A minibinder against a PCI domain-containing protein from Thermaceae

The starting design was a 66-residue minibinder that laid two helices against a helical patch of its target, a PCI domain-containing protein from Thermaceae.

Target sequence: MQVYKQTAKALDVLLSREQRLVYSLCREEISDVVLAQRANLPLDFLQSILIHLLEQNLIEVVVGTPNAPTAEPKATDPLATTKAQLMAALEAELGEKAKKYQAEVEGKQSLSELEEWSLKLVLKLRLTISQKAADALEARVKALFK

Starting binder sequence: NNSSAGKSAKELFAEAAQRAFRKNLRRFIKDWRKGGSGMSEDELEDEIDAMADAFIDALEAFLKSN

In silico complex, binder last:
């Protein structure tokens, strides 16, 4: 069983009727089993659609496997907690590209430094990705610091 | 809380500059997709990142100037 979700990539390719249906159902995290039920598609056909959407980078597999070195930390340090939450927010909006920011986040020594850096990053991403995606990230960032 | 709702002339200019930057970046990416530059997608991303960093540095300097 695999869980899928839409990426931030704009839909700029032609999709068949069935492909568009499956893509629209991936607006939220959804398993291939639930997709087959909701789309009323044979699982084999659904799998081909999912492979195509993955190849186009329109959806991604939601990995529950922790690649984080702190799979279950009981952190009472609010700086470390906020860093982890910031990285999760970046991964939600940027996917794999969030990894290039990990060292900078880990190197911040105060919540004030982290907040300032994150708001500059939001501006940078607003300039380079989209205003809608950047606004979503900004909301996540502002919630983290207040 | 922001104690003032008004925007300064510098803030208005900064907002316009940001819109212009985004417009120019979209054109840059569109031209890249037409295949003129020969850059890989990774090289494109690095160039975009550098352009944004330079713009943000200039914008911060402008906003901090008297």
């Amino acid at each position: 069983m695999q869980v899928y979700k839409q990426t931030a990539k704009a839909l700029d390719v032609l999709l068949s009727r069935e492909q568009r249906l499956v893509y629209s159902l991936c607006r939220e995290e959804i398993s291939d089993v639930v997709l087959a039920q909701r789309a009323n598609l044979p699982l084999d056909f659904l799998q081909s659609i999912l492979i195509h959407l993955l190849e186009q980078n329109l959806i991604e597999v939601v990995v529950g496997t922790p690649n984080a070195p702190t799979a279950e930390p009981k952190a009472t340090d609010p700086l470390a907690t906020t860093k982890a939450q910031l990285m999760a927010a970046l991964e939600a909006e940027l996917g794999e590209k969030a990894k290039k920011y990990q060292a900078e986040v880990e190197g911040k020594q105060s919540l004030s430094e982290l907040e300032e850096w994150s708001l500059k990053l939001v501006l940078k991403l607003r300039l380079t990705i989209s205003q809608k995606a950047a606004d979503a990230l900004e909301a996540r960032v502002k919630a983290l610091f207040k | 809380n922001n104690s003032s709702a008004g925007k300064s002339a510098k803030e208005l200019f900064a907002e316009a500059a940001q819109r212009a930057f985004r417009k120019n970046l979209r054109r840059f990416i569109k031209d890249w997709r037409k295949g003129g530059s020969g850059m890989s997608e990774d090289e494109l991303e690095d160039e975009i990142d550098a352009m944004a960093d330079a713009f943000i540095d200039a914008l911060e300097a402008f906003l901090k100037s008297n």

Binder residues Gln18, Phe21, Arg22, Phe55 and Ile56 gathered around target Leu127, while binder Leu25 and Ile48 met target Thr128. Along the binder's second helix, Glu45, Asp49, Asp53 and Glu60 formed salt bridges with target lysines. All structures here, and all gains, losses and neutral outcomes, were computed rather than measured. Each variant was compared with the parent sequence, the best design up to that point.

1. Swapping Phe21 to Leu in the first helix weakened the modelled interaction. The phenyl ring had rested against target Leu127, and without it the binder could not be placed reliably. The smaller leucine may have left that hydrophobic contact underfilled.

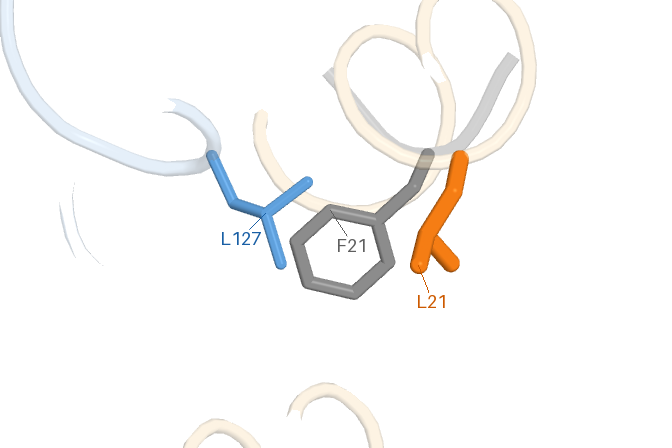
Phe21 to Leu beside target Leu127, with the old side chain gray, the new one orange and the target blue. The close-ups each come from a single predicted structure, whose polar contacts are dashed; the text follows the consensus of the predictions, so the two can differ.

2. Ala5 to Lys left predicted binding about the same. This loop position made no lasting contact with the target as either residue, and the swap was not kept.

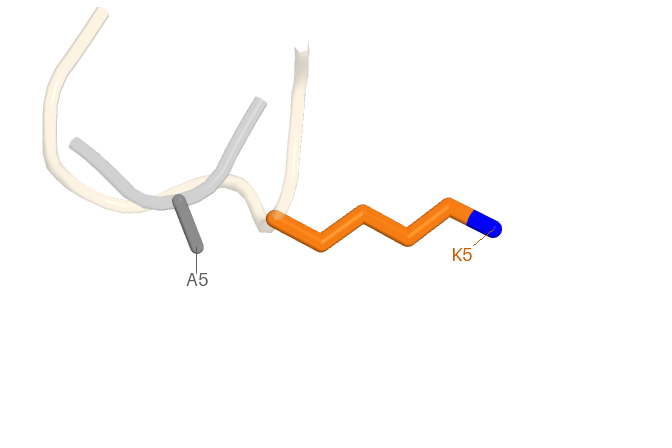
Ala5 to Lys, with the old binder laid onto the new pose and no target residue near enough to draw.

3. With Leu25 to Val, the modelled interface was essentially unchanged. Leucine had leaned on target Thr128, whereas the shorter valine only grazed it and Leu127. The looser contact seemed to cost little, but Leu25 stayed.

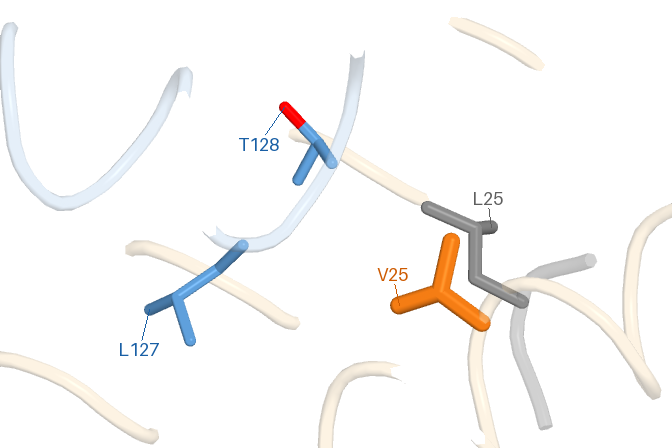
Leu25 to Val near target Leu127 and Thr128.

4. The variant with Ala52 to Trp, in the second helix, was predicted to bind worse. Alanine's methyl group had sat against target Lys124, and the variant had no dependable pose. There was probably too little room for an indole ring.

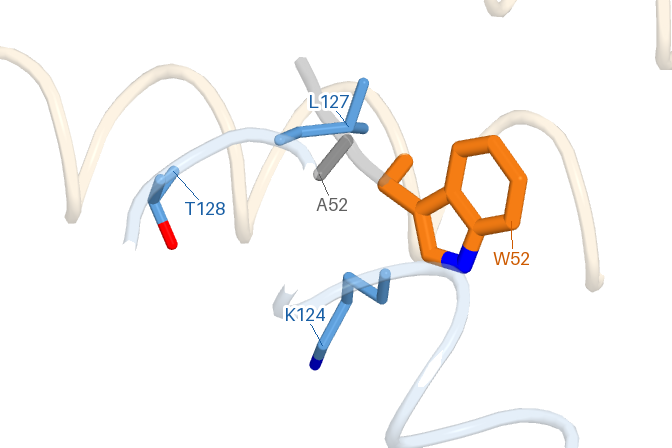
Ala52 to Trp with target Lys124, Leu127 and Thr128.

5. Leu25 to Tyr, Ile48 to Gln and Glu60 to Trp together made little difference to predicted binding. Tyr25 still met target Thr128, but Gln48 lost that contact. Trp60 gave up the salt bridge to target Lys120, lay against Glu116, Leu119 and Lys120, and hydrogen-bonded to Glu116, while binder Asp57 took over the bridge. Gains and losses may have cancelled, and none of the swaps was kept.

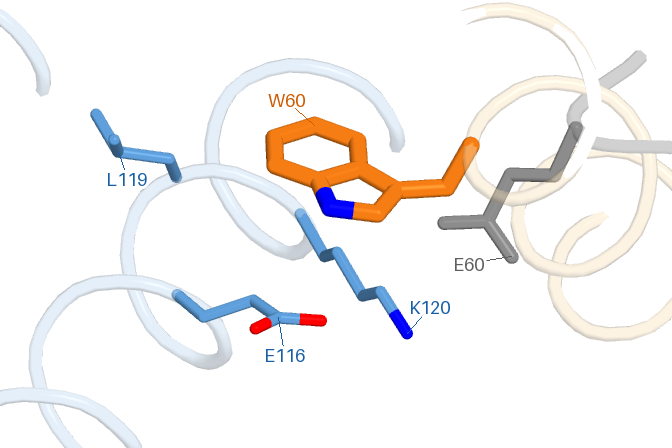
Glu60 to Trp with target Glu116, Leu119 and Lys120.

6. Asp53 to Trp made the modelled interaction stronger. A salt bridge to target Lys124 gave way to a ring lying across target Lys120, Leu121 and Lys124. Lysine has a long hydrocarbon stem, so these residues plausibly offered a nonpolar bed for the indole. Elsewhere, binder Glu45 gained a bridge to target Lys100, and binder Glu60 lost its close packing with Lys120. This variant became the parent sequence.

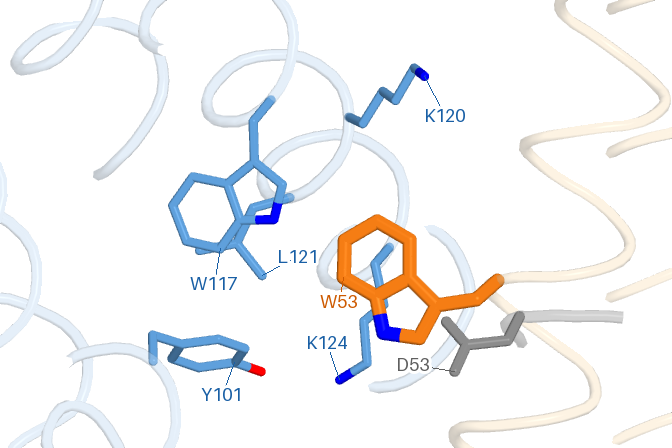
Asp53 to Trp among target Tyr101, Trp117, Lys120, Leu121 and Lys124.

7. After Lys64 to Arg, the modelled interface deteriorated. In the parent sequence, this lysine near the end of the second helix formed a salt bridge with target Glu116. Arginine kept the charge but scarcely reached the glutamate here, and binder Glu45 lost its bridge to target Lys100. The missing ion pairs may explain the decline.

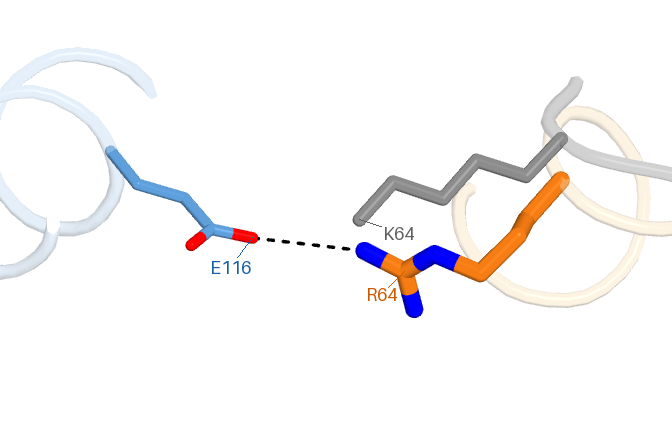
Lys64 to Arg beside target Glu116.

8. Arg22 to Met had a neutral effect on predicted binding and was not retained. Both side chains lay against target Leu127, suggesting that this contact relied on arginine's flexible stem more than its charge.

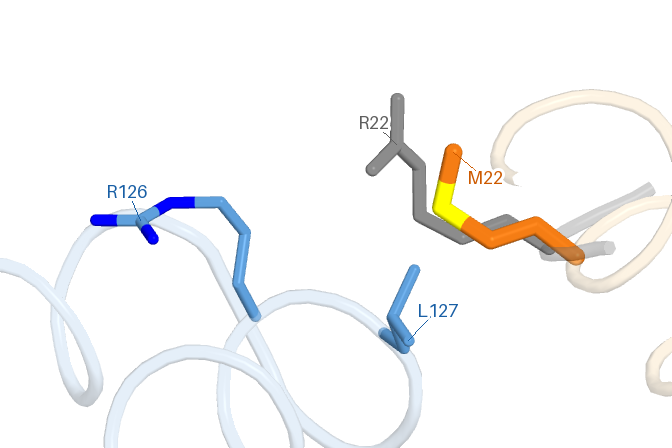
Arg22 to Met with target Arg126 and Leu127.

9. Leu25 to Val, now alongside Trp53, again left the modelled interaction about level. Valine only brushed target Leu127 and Thr128. Packing against target Lys124 shifted from binder Asp49 to Ala52, and binder Lys64 lost its bridge to target Glu116, so losing that pair did not always bring a net penalty. Leu25 remained.

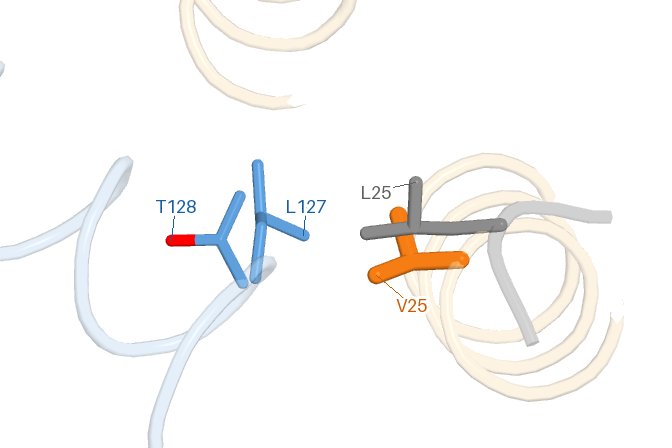
Leu25 to Val in the Trp53 background, near target Leu127 and Thr128.

10. Lys64 to Gly made the design less likely to bind, by the model. Removing the side chain removed the bridge to target Glu116, and binder Asp49 also lost its bridge to target Lys100. Glycine may additionally have loosened the end of the helix.

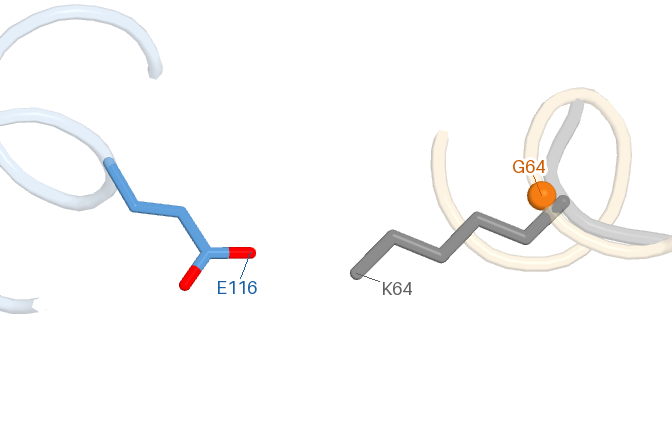
Lys64 to Gly beside target Glu116.

11. Reversing the charge, Lys64 to Glu, weakened the modelled interaction. The glutamate found no stable partner, as might be expected of an acid facing target Glu116. The bridge from binder Glu45 to target Lys100 disappeared as well, and Lys64 was retained.

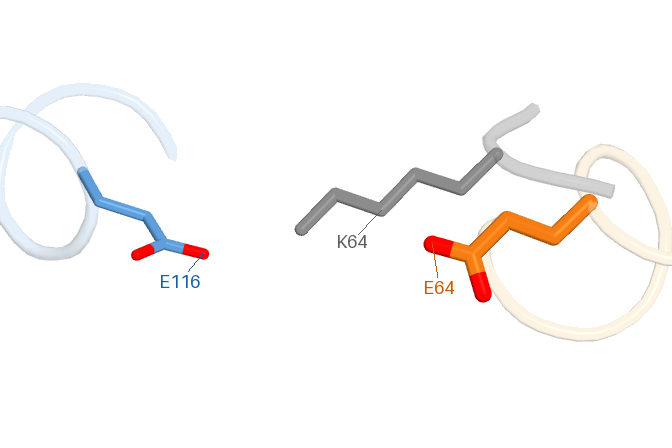
Lys64 to Glu beside target Glu116.

12. With Arg22 to Leu, the design was predicted to bind far worse. Leucine still touched target Leu127, but binder Ile56 no longer did. Binder Glu45 lost its bridge to target Lys100, while binder Ala52 gained contact with target Lys124. Since methionine had been tolerated, leucine's branched shape may have disturbed the cluster around Leu127, though the contacts did not fully explain so large a drop.

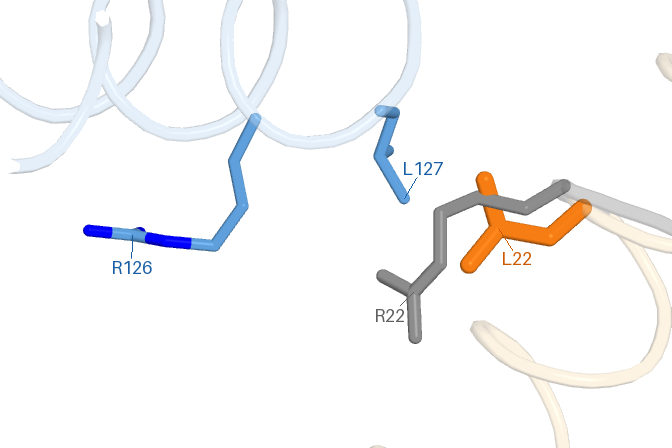
Arg22 to Leu with target Arg126 and Leu127.

13. Ile56 to Ala caused the modelled interface to deteriorate. Isoleucine had spanned target Lys120, Leu123, Lys124 and Leu127, whereas alanine reached only Leu123 and Lys124. Binder Leu25 and Ile48 came away from target Thr128, and Glu45 from target Lys100. New contacts from binder Ala52 to Lys124 and Asp57 to Lys120 did not compensate. Isoleucine's bulk probably helped seat both helices.

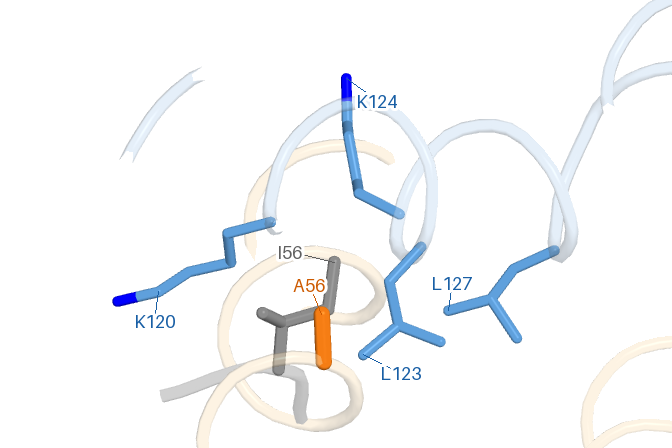
Ile56 to Ala among target Lys120, Leu123, Lys124 and Leu127.

14. Ile29 to Arg, Asp49 to Ser and Lys64 to Arg together improved the modelled interface. Ile29 had made no consistent contact, but Arg29 hydrogen-bonded to the backbone of target Thr128. Ser49 replaced salt bridges to target Lys100 and Lys124 with a hydrogen bond to Lys124, and binder Glu45 also lost its bridge to Lys100. Arg64, unfavorable on its own earlier, this time held the bridge to target Glu116. No single swap could be credited, and all three entered the parent sequence.

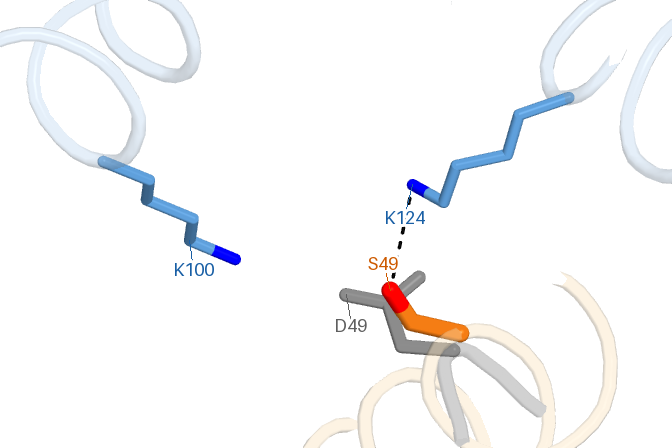
Asp49 to Ser with target Lys100 and Lys124.

15. Combining Glu45 to Met, Ile56 to Asn and Arg64 to Leu made the modelled interaction much weaker, and no trustworthy pose emerged. Glu45 had lacked a steady contact in this parent sequence, but Ile56 had occupied the hydrophobic center and Arg64 had paired with target Glu116. A polar group in that center and the loss of the charge were both plausible causes, which this variant could not separate.

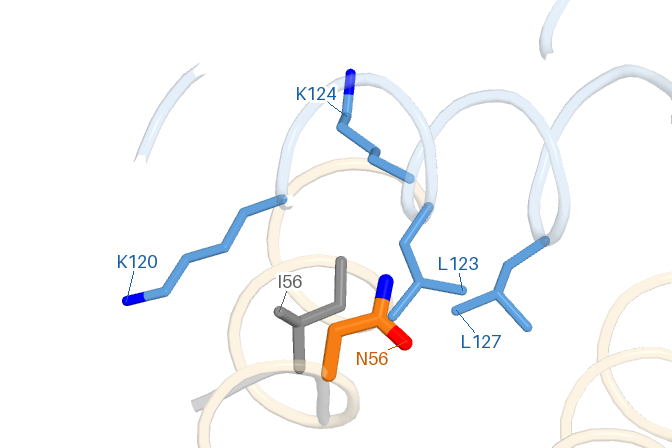
Ile56 to Asn, with the variant laid onto the earlier design's pose, among target Lys120, Leu123, Lys124 and Leu127.

16. The variant with Glu60 to Tyr was predicted to bind better and was kept. Glutamate had bridged to target Lys120 but also sat near the like charge of target Glu116. Tyrosine rested against Lys120, presumably preserving contact while relieving the repulsion. Tryptophan here had brought no net gain, but it had come with other swaps and in a different parent sequence.

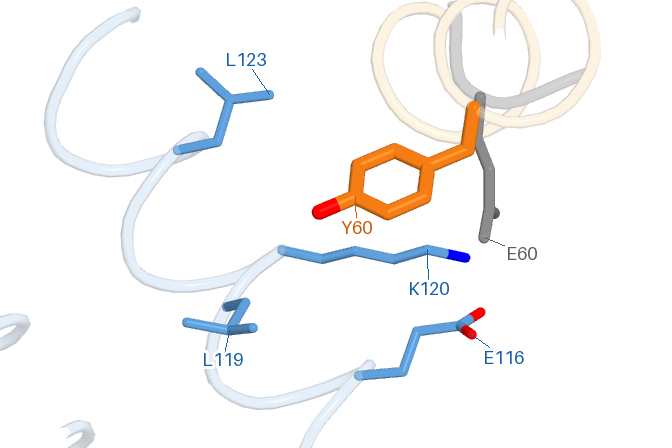
Glu60 to Tyr with target Glu116, Leu119, Lys120 and Leu123.

The best design overall carried Ile29 to Arg, Asp49 to Ser, Asp53 to Trp, Glu60 to Tyr and Lys64 to Arg. It was predicted to bind far better than the starting design, with a confidently modelled interface.

Final binder sequence: NNSSAGKSAKELFAEAAQRAFRKNLRRFRKDWRKGGSGMSEDELEDEISAMAWAFIDALYAFLRSN

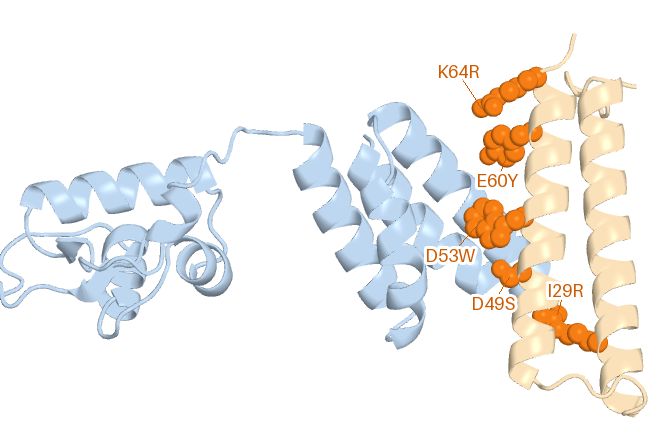
The whole final complex, with the target pale blue, the binder pale orange and side chains that differ from the start as orange spheres.

The predictions favored a nonpolar grip on target Leu127, with binder Phe21, a bulky Ile56 and a long, flexible arginine or methionine at position 22. They also favored aromatic rings against the target's lysines: Trp53 finally lay across target Trp117, Lys120, Leu121 and Lys124, and Tyr60 against Lys120. Each ring, introduced alone, outperformed a salt-bridging acid.

Around this core, the model preferred a positive residue at binder position 64 that could reach target Glu116. Arg64 and the hydrogen-bonding Arg29 and Ser49 were supported only as a set. Binder Glu45 and Asp57 paired with target Lys97 and Lys120 in the final design, though neither was varied alone, and position 25 tolerated a smaller side chain. The changes to avoid, by these predictions, were leucine at 21 or 22, tryptophan at 52, a small or possibly a polar residue at 56, and glycine or glutamate at 64.